# Minibinder variants against MbtK

The target was the lysine N-acyltransferase MbtK from Actinomycetes.

Target sequence: MTTEPTRPAVDHRAPDGARHEQAVPGFGTVAIRPLDPAGDAEVVHRWVDDERARFWGMVGRSREQVRETYEFVDSLDTHHAYLVLRDGEPAALLQTYLPEHDPLGEHYPVQDGDLGLHLLVAPAAGPLRHGHTQALVNTLLGFVFADPYVRRAVAEPDVRNERSVARLRASGFEIGPVLELAEKHAQLVHLTRERFFAGTGV

Starting binder sequence: MSREAQRKLLRALVQFVLMGGPVVREGRRVYLSQQDESVFNELLAALAKYGVPFEVLPPDLEERAWYAVIDLDDFRRILGKPPA

Computed backbone of the complex, before any changes:
Amino acid sequence: MTTEPTRPAVDHRAPDGARHEQAVPGFGTVAIRPLDPAGDAEVVHRWVDDERARFWGMVGRSREQVRETYEFVDSLDTHHAYLVLRDGEPAALLQTYLPEHDPLGEHYPVQDGDLGLHLLVAPAAGPLRHGHTQALVNTLLGFVFADPYVRRAVAEPDVRNERSVARLRASGFEIGPVLELAEKHAQLVHLTRERFFAGTGV
Amino acid sequence: MSREAQRKLLRALVQFVLMGGPVVREGRRVYLSQQDESVFNELLAALAKYGVPFEVLPPDLEERAWYAVIDLDDFRRILGKPPA
Repeated sequence: MTTEPTRPAVDHRAPDGARHEQAVPGFGTVAIRPLDPAGDAEVVHRWVDDERARFWGMVGRSREQVRETYEFVDSLDTHHAYLVLRDGEPAALLQTYLPEHDPLGEHYPVQDGDLGLHLLVAPAAGPLRHGHTQALVNTLLGFVFADPYVRRAVAEPDVRNERSVARLRASGFEIGPVLELAEKHAQLVHLTRERFFAGTGV
Repeated sequence: MSREAQRKLLRALVQFVLMGGPVVREGRRVYLSQQDESVFNELLAALAKYGVPFEVLPPDLEERAWYAVIDLDDFRRILGKPPA
């Protein structure tokens, strides 16, 4: 029987029964917890079954299909989903994964310490707030890099998702090659631990 | 199952689920269903290539769905987990 992955997934999983909370000056309190596939299915379904989230790839799926997908993700040691809350309100869905155990890993030279990310930000409920998405992304990168084994964050948005690509560049991600995945042409982007901390998490 | 086989099977299974294929456990049987025949066949090819037994069930022609079943212990082995 294989052991757990080469590094503990515990740093990308909040300790059991504990919430990760961080007061972010000028933004609010961000809390991150494992996604509850059954309990969070309704809110996640509203987010993913929306044309604004078409690049997430789940438009048209039922709430039950959303629950089943995330129950599968929850069954993995190599892939994790988190609900992100701002001031107690659901604000984003964060997924992390080990690229060597994901379809992405067939398409680029995976490096030791790579952690893949998918981020779905909930639509704004109130007036436009300058910089809020960026503050959220930077906070989540702090969570990711809190695991000392993560040496590089990678993401792979659809090349047509210009907003997501621009957001990642603004957070310091460097542009890599375009990859031909089964479901999309993905813009590989990456951000080293060193570059993130040199930028002070802007 | 070798590390390479497990890695390849897990990648195929993740792809299957991401393409809308539910995975449902009923006792010791794990049901794999998919409405895209090409995606379904890709998973079956991976299972066959790496020696994971599967049973193909009759498709549902009205819902255009294809079904297969694998044993729970094989499913868990693909996930890197001990037998149930």

Every structure and outcome here came from computation, and none was measured in an assay.

## The C-terminal loop and helix 1

Once K81M was in place, the binder was predicted to hold the target far more loosely than the starting design did. Lys81, in the binder's C-terminal loop, had formed a salt bridge with target Asp77 and a hydrogen bond to the backbone of target Ser75. The mutant could not be placed on the target with confidence, so its contacts were unknown. Methionine has much of lysine's reach but no charge, which suggested that the charge pairing mattered. The starting design remained the current lead.

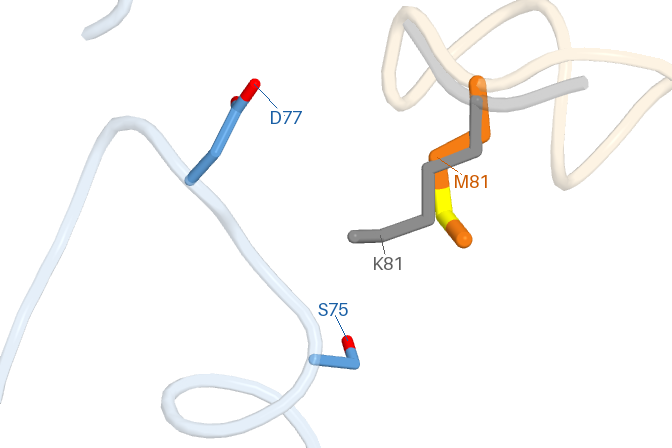
K81M beside target Ser75 and Asp77, with the old side chain in gray, the new one in orange and the target's residues in blue. Throughout, dashed lines are the polar contacts of just the one model drawn; some don't hold up in repeat predictions, and the text doesn't count them.

The binder was next changed by L10S, and what followed was an impairment of predicted binding. Leu10, on helix 1, had rested against target His101, while the serine mutant gave no reliable bound structure. A small polar side chain probably could not cover the histidine ring as leucine had, and serine is also less favorable in a helix. Leu10 was kept.

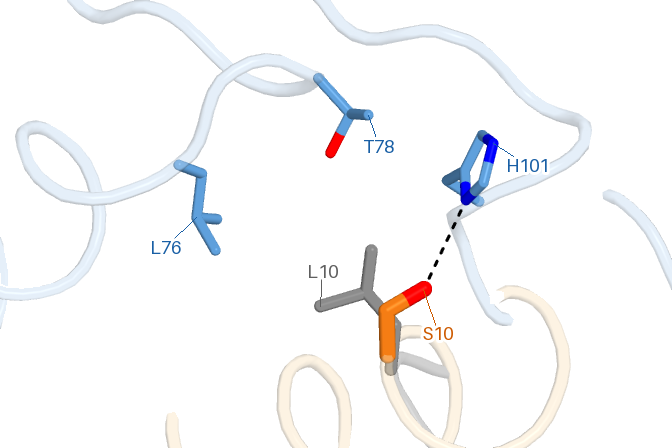
L10S with target Leu76, Thr78 and His101.

For R11I, the predicted call was a large gain in binding. Arg11, also on helix 1, had hydrogen-bonded to the backbone of target Glu100 and Asp102, formed a salt bridge with Glu106, and lain against His101, Asp102, Gly105 and Glu106. Isoleucine gave up the polar bonds and settled against target His101, Asp102, Pro103 and Glu106. Elsewhere, binder Arg7 took up a hydrogen bond to the Glu100 backbone, and binder Val23 and Leu79 came against target Phe72 and Ser75, respectively. A compact hydrophobic side chain seemed to fit this target loop better, despite the loop's acidic residues. This mutant became the current lead.

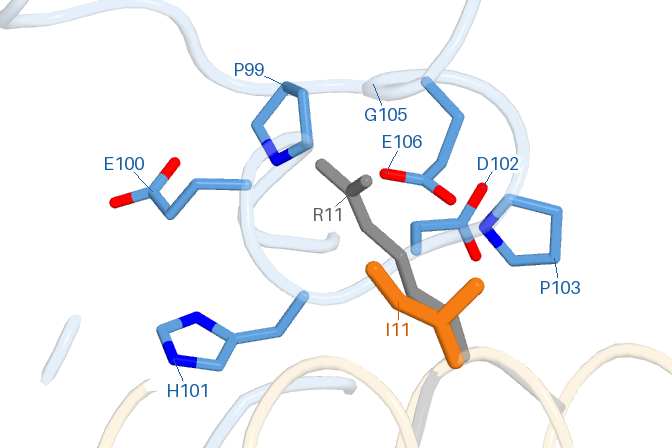
R11I with the target stretch from Pro99 to Pro103, plus Gly105 and Glu106.

Under Q15F, the computed affinity hardly moved. Gln15 on the binder's helix 1 had touched target Pro103, and phenylalanine kept that contact while also reaching target Ala182. The extra nonpolar contact brought no evident benefit, and the edit was not carried forward.

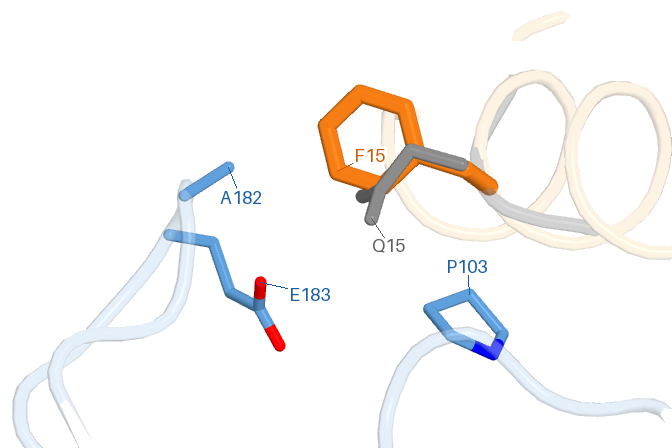
Q15F with target Pro103, Ala182 and Glu183.

## Helix 3 and the margins of the interface

The binder was altered by F75Y, and its modelled grip on the target tightened. Phe75, on helix 3, had leaned on target Phe72, whereas tyrosine only grazed target Phe72 and Ser75. The packing of binder Val23 against Phe72 and of binder Leu79 against Ser75 was also lost, so the contacts did not explain the gain. One possibility was that a ring bearing a hydroxyl suited a partly exposed position. The current lead now carried R11I+F75Y.

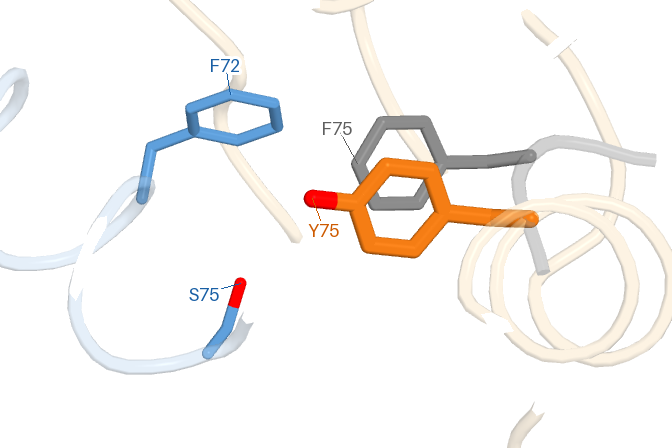
F75Y with target Phe72 and Ser75.

Q15F, tried again on this new background, was harmful to predicted binding. As before, phenylalanine added target Ala182 to the Pro103 contact that glutamine had made. This time the backbone of binder Leu18 also gained a hydrogen bond to target Arg61. These additions did not account for the decline, but the two Q15F mutants suggested that an edit's effect could depend on the rest of the binder. Gln15 stayed.

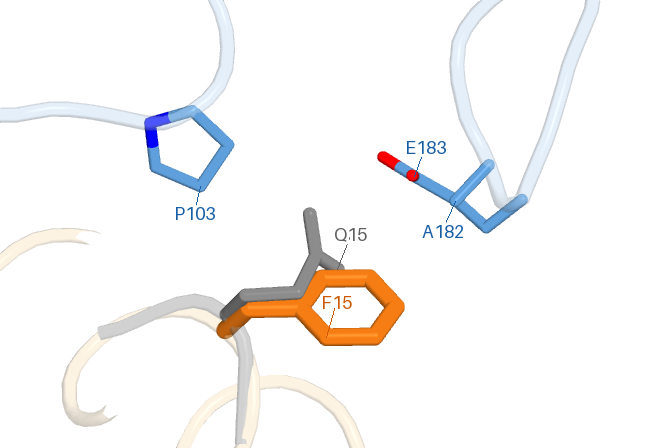
Q15F shown with target residues Pro103, Ala182 and Glu183.

With V23I introduced, the binder was expected to bind about as well as the current lead. Val23, on strand 1, had only brushed target Phe72, and the larger isoleucine sat firmly against the ring. Closer packing from this side apparently added little, so valine was retained.

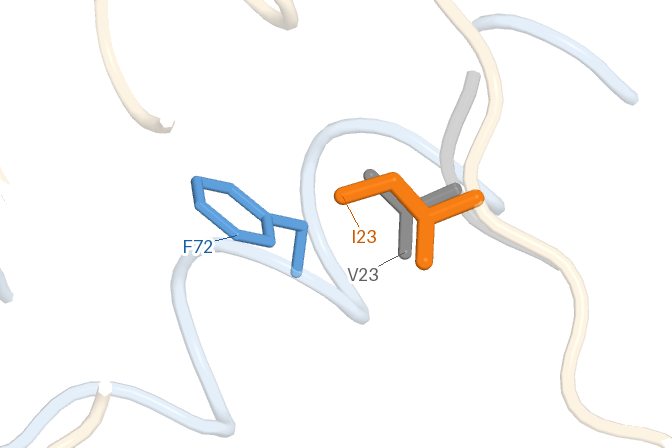
V23I with target Phe72.

The edit E63R followed, with no net effect on computed binding. Position 63 lay in a binder loop, where neither glutamate nor arginine made lasting contact with the target. That probably explained why a charge reversal was tolerated. The hydrogen bond from the backbone of binder Leu18 to target Arg61 appeared again without an accompanying gain, and the current lead was unchanged.

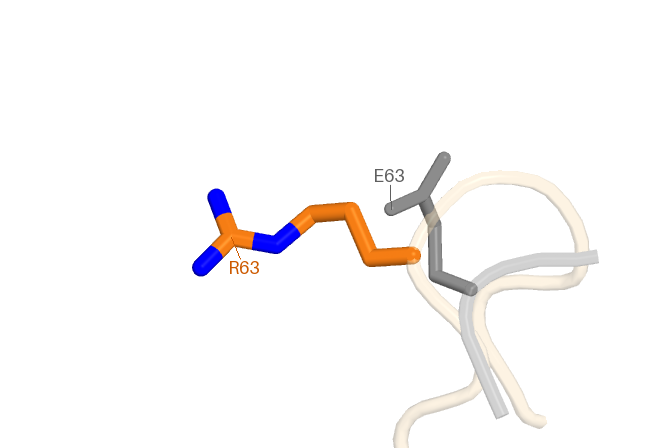
E63R, with no target residue near enough to be drawn.

## In and around the Phe72 to His79 patch

For V14F, the prediction was sharply reduced binding. Val14, on the binder's helix 1, had nestled among target Phe72, His79 and Pro103. Phenylalanine still met Phe72 and His79 and reached Leu76, but it lost Pro103. The ring was probably too bulky for a site where valine had linked two separate stretches of the target. The edit was dropped.

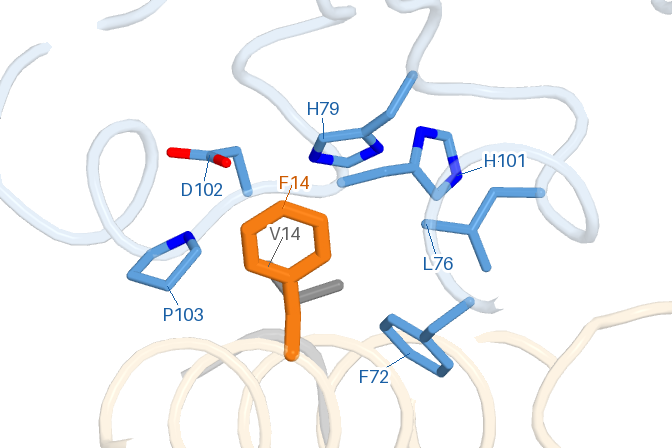
V14F among target Phe72, Leu76, His79, His101, Asp102 and Pro103.

Under K81Y, the predicted affinity fell steeply. Tyrosine in the binder's C-terminal loop preserved the hydrogen bond to the backbone of target Ser75, but not lysine's salt bridge with target Asp77. Together with K81M, this pointed to the positive charge as the feature that mattered, since both neutral replacements fared far worse. Lys81 was kept.

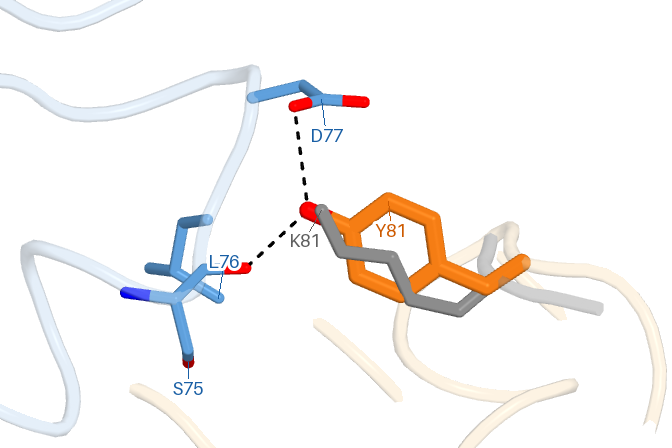
K81Y with target Ser75, Leu76 and Asp77.

The binder was altered by V69R, and its computed grip stayed much as it had been. Neither valine nor arginine at this position on strand 3 engaged the target in a sustained way. As at position 63, a large chemical change outside the contact surface seemed to matter little, and it was not carried forward.

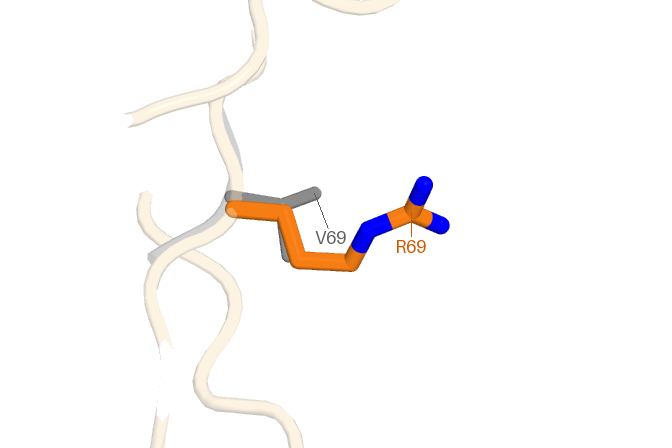
V69R, with no target residue close enough to appear.

For modelled binding to the target, V14N was very harmful. Of valine's partners on the target, asparagine kept Pro103 but lost Phe72 and His79. A new contact between binder Leu18 and target Glu183 did not make up the difference. Asparagine is fairly close to valine in size, so its polarity, and perhaps its poorer fit in a helix, was the likely problem. Read alongside V14F, this suggested that the site needed a side chain both small and nonpolar. Val14 remained.

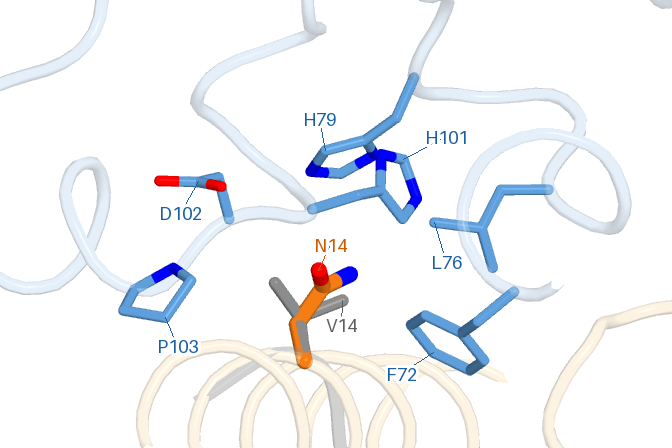
V14N among target Phe72, Leu76, His79, His101, Asp102 and Pro103.

## Strand 1 and helix 3

Once V23M was made, the binder was predicted to bind much as before. Methionine on strand 1 lost even the glancing contact that valine had made with target Phe72. Valine, isoleucine and methionine thus fared alike despite different degrees of contact, which implied that this position contributed little. The current lead kept valine.

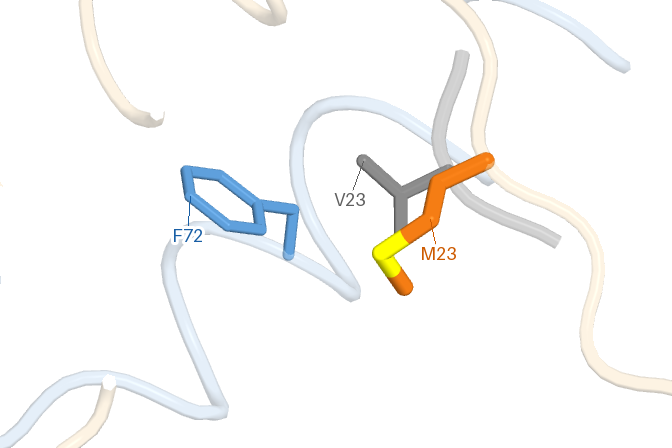
V23M with target Phe72.

The binder was then changed by Y75E, and its expected binding was impaired. Tyr75 on helix 3 had lightly touched target Phe72 and Ser75, while glutamate made no persistent contact, although binder Val23 regained its packing against Phe72. The aromatic ring may have helped to support this part of the binder, or a negative charge may have been unwelcome near an already acidic target surface. Tyr75 was retained.

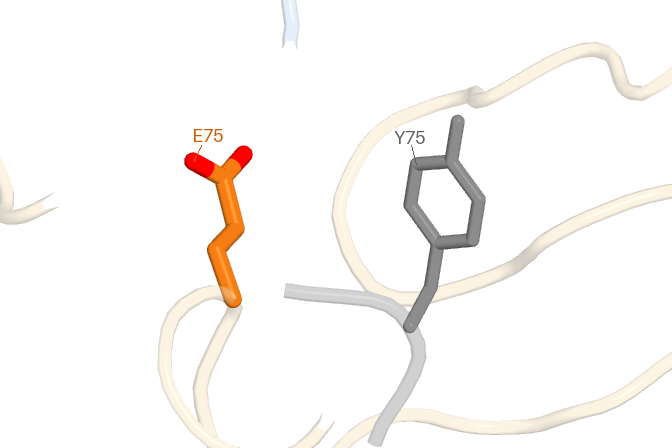
Y75E, with the old binder laid onto the new pose and no target residue near enough to be drawn.

For P22R, the predicted call was enhanced binding. Pro22, on the binder's strand 1, had only skimmed target Glu68. Arginine formed a salt bridge with that glutamate and lay against target Gln65. The long, positive side chain plausibly suited this acidic target helix, and removing a proline may also have favored the strand. This mutant became the current lead.

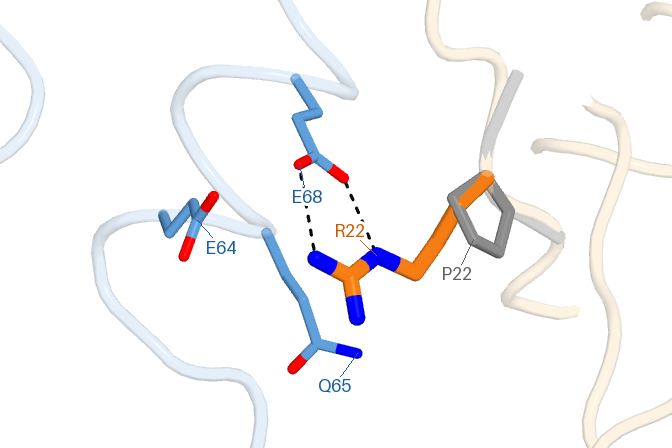
P22R with target Glu64, Gln65 and Glu68.

## The interface as a whole

The best design overall carried R11I+P22R+F75Y. Its predicted binding was far better than that of the starting design, and its interface was modelled with confidence.

Final binder sequence: MSREAQRKLLIALVQFVLMGGRVVREGRRVYLSQQDESVFNELLAALAKYGVPFEVLPPDLEERAWYAVIDLDDYRRILGKPPA

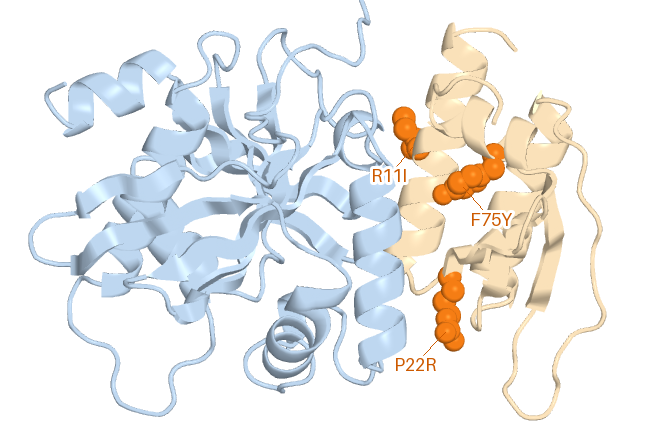
The whole final complex, with the target in pale blue, the binder in pale orange and the side chains that differ from the start as orange spheres.

The predictions favored a largely hydrophobic face on the binder's helix 1. In the final model, Leu10 met target His101, Ile11 covered target His101 to Pro103 and Glu106, and Val14 spanned target Phe72 and Pro103. Position 10 did better with leucine than serine, position 11 with isoleucine than arginine, and position 14 with a small nonpolar side chain. Binder Leu13 and Val17 also lay against target Phe72, although neither was varied.

Around that face, the predictions favored positive side chains within reach of target carboxylates: binder Lys81 with Asp77, and binder Arg22 with Glu68. Binder Arg7 and Lys8, also never varied, paired with target Glu106. Tyrosine was the best residue tried at binder position 75, for reasons the contacts left unclear, while the edits at positions 23, 63 and 69 made little difference.

The predictions argued against a bulky or polar residue at binder position 14, a neutral one at 81, serine at 10, glutamate at 75 and phenylalanine at 15. Overall, they favored compact hydrophobic side chains at the center of the interface, with positive charges placed against the acidic residues at its rim.